# Fitting antibody loops to a helical face of bS16

How does an antibody cover a surface where oily side chains sit among amides and acids? It has to shield the hydrocarbon from water without leaving the polar groups short of partners. That is the problem at this largely helical site on small ribosomal subunit protein bS16. Nothing here is measured: structures and effects on binding are all computed predictions.

Target: MVVIRLARHGRKNFPFYKIVVSDSRFSVKKRFIERIGFFNPFSLVKEKKFNINIDRFQYWINKGAKPSDRTRNLISKFNSIDT

Starting antibody Fv: VH: EVQLVESGGDLVKPGGSLKLSCAASGFTFSTYPMSWVRQTPDKRLEWVATILSKSGKAYYPDSVKGRFTISRDNAKNTLYLQMSSLKSEDSAMYYCARDQNILTKDGPYWGQGTLVTVSA VL: DIVMTQSPSSLTVTAGEKVTMSCTSSQSLYKPLFHINRLTWYQQKPGQPPKVLIYWAKTRDSGVPDRFTGSGSGTDFTLTISSVQAEDLAVYYCQNGIVRSSTFGGGTKLELK

The predicted pose of the binder on its target:
Amino acid sequence: MVVIRLARHGRKNFPFYKIVVSDSRFSVKKRFIERIGFFNPFSLVKEKKFNINIDRFQYWINKGAKPSDRTRNLISKFNSIDT
Amino acid sequence: EVQLVESGGDLVKPGGSLKLSCAASGFTFSTYPMSWVRQTPDKRLEWVATILSKSGKAYYPDSVKGRFTISRDNAKNTLYLQMSSLKSEDSAMYYCARDQNILTKDGPYWGQGTLVTVSA
Amino acid sequence: DIVMTQSPSSLTVTAGEKVTMSCTSSQSLYKPLFHINRLTWYQQKPGQPPKVLIYWAKTRDSGVPDRFTGSGSGTDFTLTISSVQAEDLAVYYCQNGIVRSSTFGGGTKLELK
């Protein structure tokens, strides 16, 4: 029911994603519980390309929220870089 | 229940070789980075090796690089440390450690250790 | 290498007292992509392996009593025990959790009067 997923924003060919906690029954663009980070694939600066508040991520996981596959893969990718 | 059980610690002569094993249970072994950490007789803690879950890439401090090899068998839920060219300063309690997986709510977890003594 | 410095090296206190110990690192442990400090606190009781108390500087591991609190950021970190119990007799270590250069502090020994 509660999910952590990417909400697409930006223009047609230049997406920007918010990492959001939402109810799976609603569109992430219109209604979400909390924004906990972002992914901007077109940023040239690493610190502006990806960001997640991991304390808030862990809080929602403890409440039973389910991260989407895309969200899990993104977090794992950037964790391996930020070592 | 998470368990890490180390084995293979022994008394060896300088220049000798030894292979440590760590049997893991109670968690999805293949998704966690794993490490070996040792505690020397003076109670200092030293990191020895890490192996990543996905890439299988390994990292070592200069003190053991070239002499020690960390490996894992995900099918057997087992972590290994192959030690060669052992020196007296390698004498320690060797701990198997499950490192944090950022996607889970778990902290690092350590086993009970296996004792390695290198003496003439 | 990142040098981890713990102080004091030992403490003697009475049960029920508040205890504070410090851990400093020679480089920042803050990782901005995840908004965390990669610092871990361990407790090692006599004859036992080290046990994780706190990871990411402030997050209490499962089953760790509320009296243990981690604080700090960047290079300066603190472990606080709000009311020391008899079972808290141990050596406390901090660890920089950066994979390629992980290092430990020298420990703070907690003794009870």

Numbering is sequential along each chain. Binder residues carry a VH or VL label, and unlabelled residues are the target's. Each step starts from the best design so far and is judged against it.

## Where CDR-L1 and CDR-H3 meet the target

Step 1. VL R38 hydrogen-bonds to N79, and VL I98 grazes T83. What does VL R38H with VL I98G do to affinity?

Result: Lowers it, in the prediction. The variant cannot be placed reliably, so its contacts are unknown and neither substitution can be singled out.

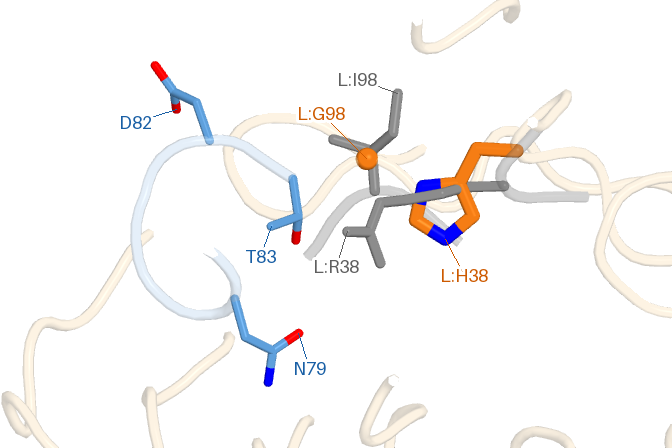
VL R38H and VL I98G near N79, D82 and T83, with old side chains gray, new ones orange and target residues blue. Dashes in these pictures mark polar contacts in a single prediction; the text follows the consensus of the predictions, so the two can differ.

Step 2. VH L103 lies against F57, R72 and I75, while VL I98 skims T83. Does VH L103V with VL I98F damage the interface?

Result: Yes, predicted binding suffers badly. No trustworthy arrangement emerges. Valine may be too short or phenylalanine too bulky, but both are guesses.

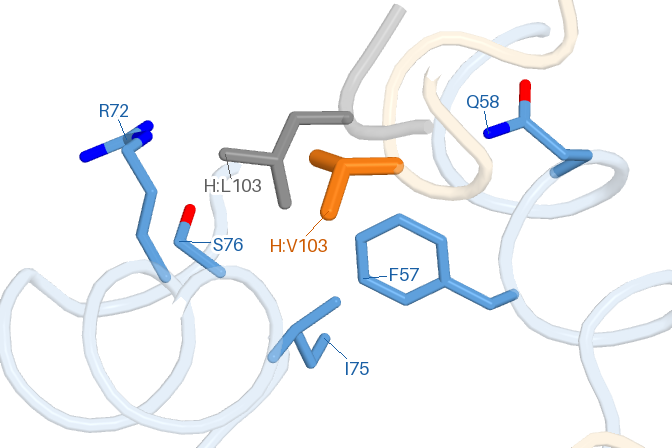
VH L103V with F57, Q58, R72, I75 and S76.

Step 3. The backbone of VL P32 hydrogen-bonds to N51. VL F34 nestles among F50, I52, I54, I75, F78, N79 and D82, and pairs its backbone with that of I54. Is VL P32S with VL F34L a gain, a loss or neutral?

Result: A large predicted loss. The complex is too uncertain to inspect. Removing a well-surrounded ring is a plausible cause, though the proline changes too.

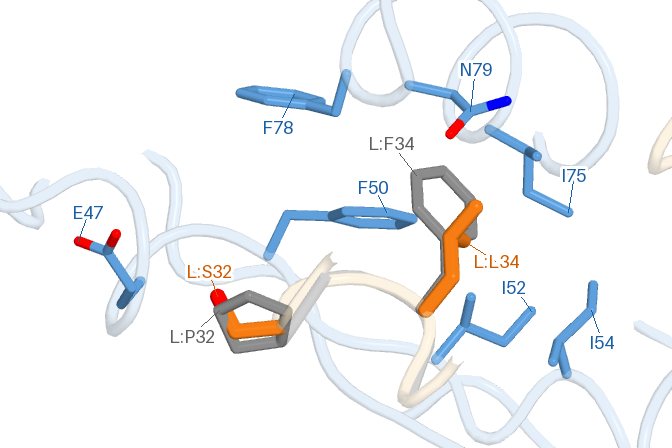
VL P32S and VL F34L with target residues including F50, I52, I75 and F78.

Step 4. VH K105 rests against N62. How does VH K105Q bind compared with the best design so far?

Result: It is predicted to bind more weakly. Lysine's charge or reach may matter, but there is no dependable structure to say which. The starting design stays in place.

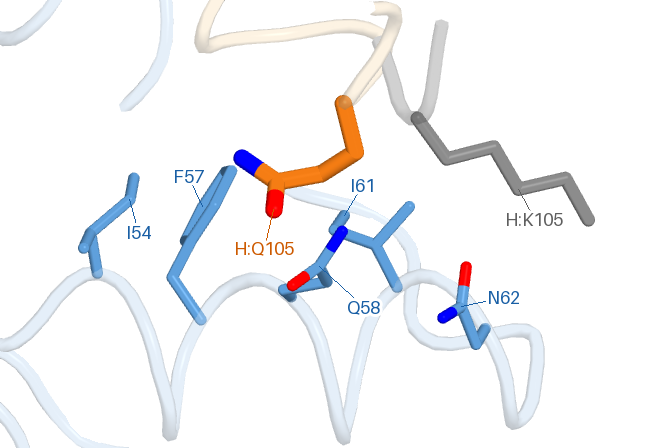
VH K105Q near Q58, I61 and N62.

## The target's strand and C-terminal tail

Step 5. VH T31 has no lasting contact with the target, and VL R100 only brushes T83. What does VH T31E with VL R100K do to affinity?

Result: Raises it, by prediction, and both substitutions are carried forward. Neither new residue touches the target consistently, so the contacts do not explain the gain.

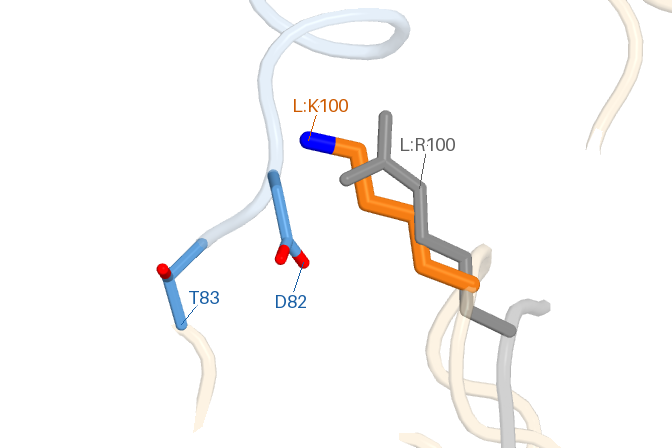
VL R100K near D82 and T83.

Step 6. VL L33 leans on K46, F50 and F78, and its backbone pairs with that of I52. Can you tell whether VL L33S harms the interface?

Result: It is predicted to help instead, and it is kept. Serine retains the I52 pairing and F50 contact and adds a hydrogen bond to the F50 backbone, while VL F34 stops packing against I54. A small polar group may suit this strand edge better than leucine does.

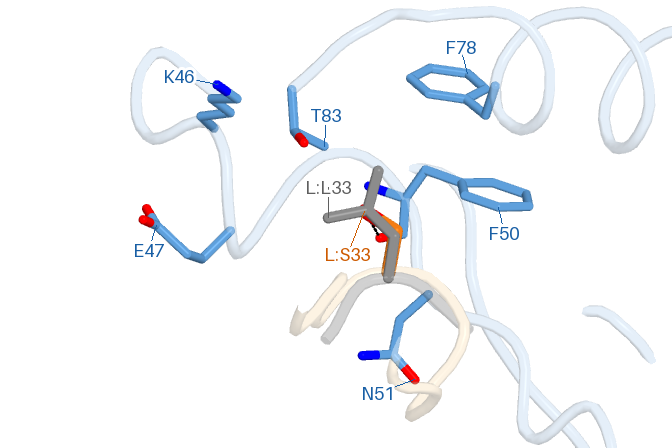
VL L33S near K46, F50, N51 and F78.

Step 7. VL V99, in CDR-L3, makes no consistent target contact. Would you call VL V99P a gain, a loss or neutral?

Result: Neutral, as modelled, so valine stays. Proline reaches T83, VH K105 gains contact with N62 and VL F34 with I54, but VL S33 loses its hydrogen bond to F50. These changes may roughly cancel.

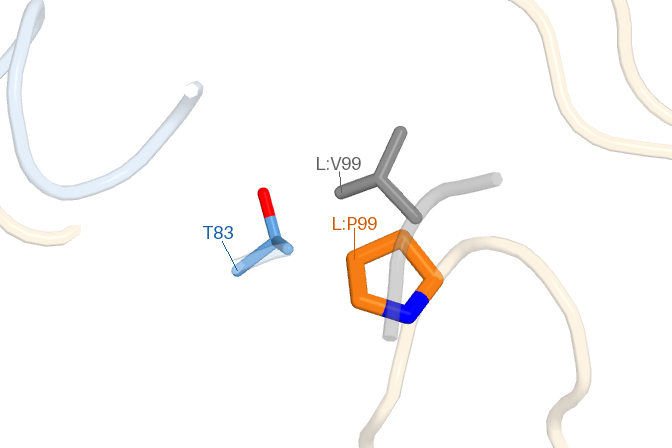
VL V99P beside T83.

Step 8. VL S33 touches F50 and hydrogen-bonds to the backbones of F50 and I52. VL F34 contacts F50, I52, I75, F78 and N79. How does VL S33D with VL F34L compare with the best design so far?

Result: It is expected to bind far more weakly. Aspartate keeps the I52 pairing and F50 contact but loses the F50 hydrogen bond, and leucine reaches only I54. VH I102 gains I75, yet the links from VH L103 to R72, VH K105 to Q58 and VL R38 to N79 disappear. Leucine probably underfills the ring's place, though aspartate may share the blame.

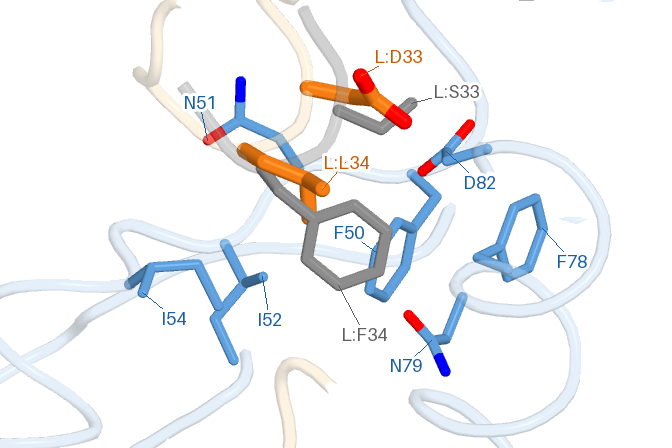
VL S33D and VL F34L near F50, I52, I54, F78 and N79.

## The helices around I54 and N79

Step 9. VH I102 touches I54 and N79, and its backbone hydrogen-bonds to Q58, which VH T104 just grazes. What does VH I102V with VH T104V do to affinity?

Result: Raises the predicted affinity, and both are carried forward. The valines make the same contacts as their predecessors, while VL F34 regains I54 and VL R38 meets T83. The loops may settle more snugly, but neither substitution can take the credit alone.

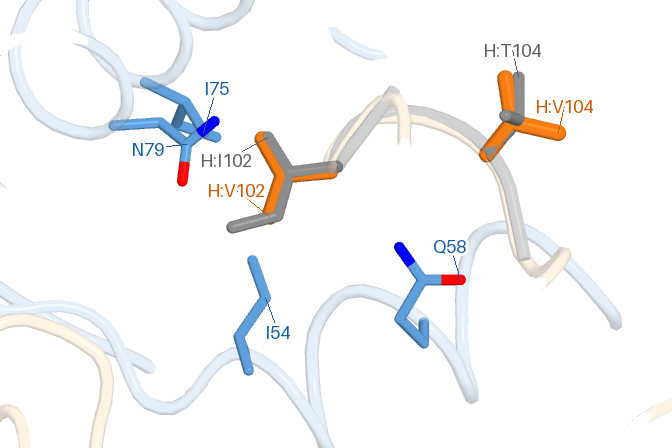
VH I102V and VH T104V with I54, Q58, I75 and N79.

Step 10. VL R38 now hydrogen-bonds to N79, forms a salt bridge with D82 and lies against T83. Does VL R38L damage the interface?

Result: Yes, binding is predicted to suffer. Leucine finds no stable partner. VL S33 gains packing against F50, but VL P32 loses its bond to N51 and VL V99 its contact with T83. The likely cost is trading a long, charged hydrogen-bond donor for plain hydrocarbon.

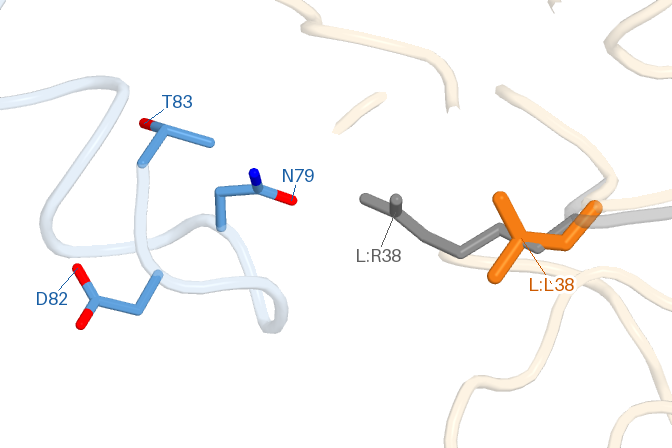
VL R38L near N79, D82 and T83.

Step 11. Take the same arginine, with its partners N79, D82 and T83. Is VL R38W a gain, a loss or neutral?

Result: A computed loss, so arginine stays. Tryptophan still touches T83 but makes neither polar interaction. Like leucine, it suggests that a hydrophobic side chain cannot stand in for arginine here.

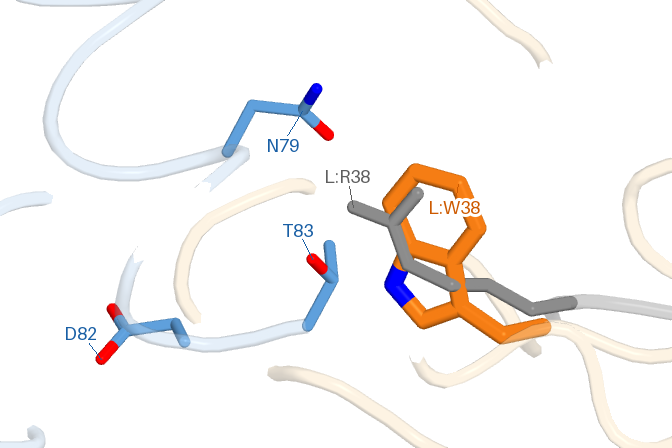
VL R38W near N79, D82 and T83.

Step 12. VL I36 sits against I54. How does VL I36S bind compared with the best design so far?

Result: It is predicted to bind more tightly, and it is kept. Serine hardly reaches I54, but VH V102 now meets I75 and VL S33 rests on F50. VL P32 gives up its bond to N51, and VL R38 its contact with T83. Perhaps a smaller side chain lets the neighbouring residues seat better.

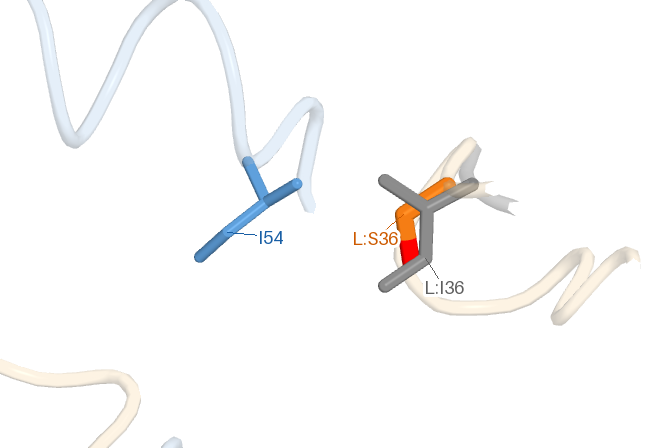
VL I36S beside I54.

## From N51 across to R72

Step 13. VL P32 now makes only glancing contact with N51. What does VL P32S alone do to affinity?

Result: Leaves it about unchanged in the prediction, so proline stays. The serine backbone hydrogen-bonds to N51 and VH K105 gains contact with Q58, to no clear benefit. This points to VL F34L as the trouble in step 3, although the surrounding design differs.

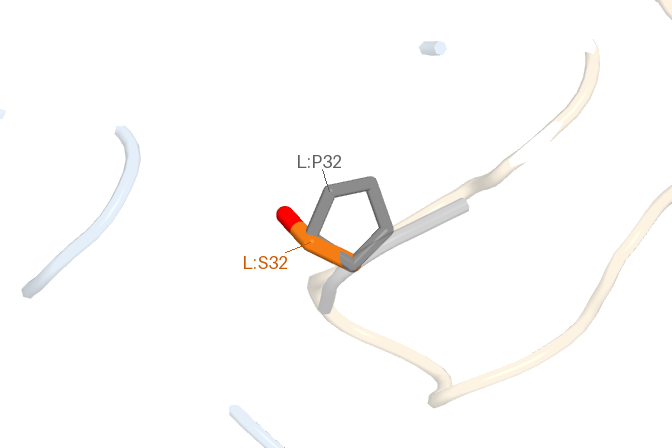
VL P32S, with no target residue close enough to be drawn.

Step 14. VH L103 still contacts F57, R72 and I75, and VL R38 hydrogen-bonds to N79. Does VH L103N with VL R38H harm the interface?

Result: Yes, modelled binding suffers greatly. Asparagine stays against R72 and hydrogen-bonds to its backbone and to S76, but leaves F57 and I75. Histidine scarcely reaches N79, and Q58 loses its bond to VH V104 and its contact with VL W56. The new hydrogen bonds apparently cannot repay these losses, though each substitution's share is unknown.

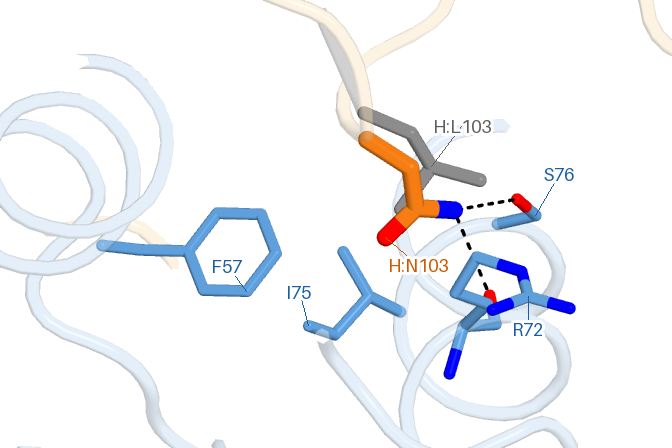
VH L103N with F57, R72, I75 and S76.

Step 15. VH L103 has those same neighbours, F57, R72 and I75, while VH G107 has no regular target contact. Is VH L103V with VH G107L a gain, a loss or neutral?

Result: A large predicted loss. The binder shifts, leaving VH V103 against N79 and VH L107 without a steady partner. VH V102 trades I54, Q58 and N79 for R72, and VL S33 gains a bond to the F50 backbone. Valine may be too short to anchor the loop, or replacing glycine may distort it.

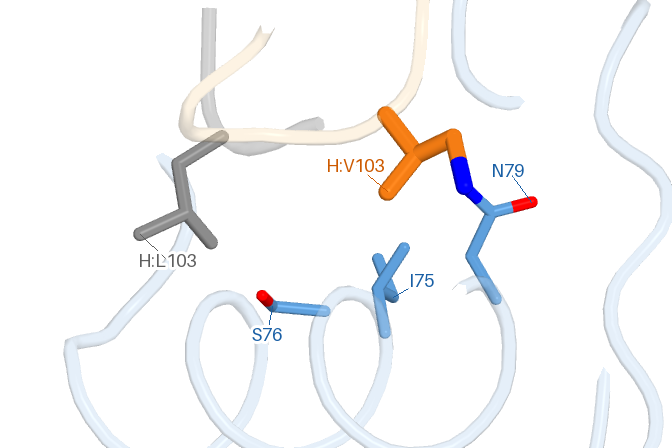
VH L103V near I75, S76 and N79, with the old binder laid onto the new pose.

## The interface as a whole

The best design overall comes from step 12 and is predicted to bind far better than the start, with a confidently modelled interface. It carries T31E, I102V and T104V in VH, and L33S, I36S and R100K in VL.

Final design: VH: EVQLVESGGDLVKPGGSLKLSCAASGFTFSEYPMSWVRQTPDKRLEWVATILSKSGKAYYPDSVKGRFTISRDNAKNTLYLQMSSLKSEDSAMYYCARDQNVLVKDGPYWGQGTLVTVSA VL: DIVMTQSPSSLTVTAGEKVTMSCTSSQSLYKPSFHSNRLTWYQQKPGQPPKVLIYWAKTRDSGVPDRFTGSGSGTDFTLTISSVQAEDLAVYYCQNGIVKSSTFGGGTKLELK

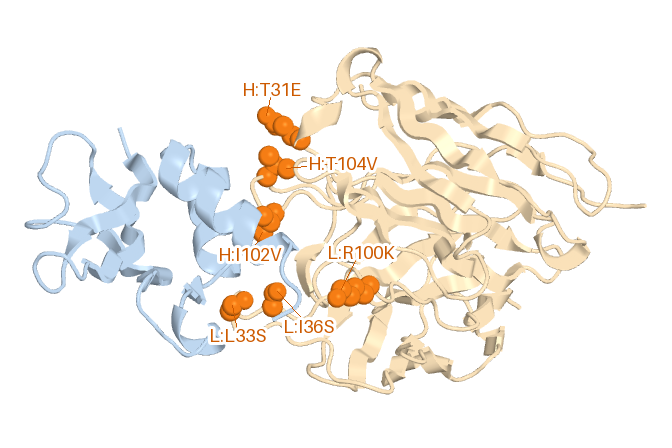
The final complex, with the target pale blue, the binder pale orange and side chains that differ from the start as orange spheres.

So what does this target want? The predictions favor an aromatic ring at VL 34, among F50, I52, I54, I75 and F78, and leucine at VH 103, against F57, R72 and I75. Every variant replacing either fares far worse, although each also carries a second substitution. Beside these hydrophobic anchors, the predictions favor long, positive side chains: arginine at VL 38 facing N79, and lysine at VH 105 beside N62.

Elsewhere, smaller can be better. The predictions prefer serine at VL 33, whose backbone pairs with the target's strand, and at VL 36, beside I54. They also favor valines at VH 102 and VH 104, tested only together, whose backbones hydrogen-bond to Q58. They argue against shrinking the anchors, putting a hydrophobic residue at VL 38, and assuming that an added contact will raise the predicted affinity.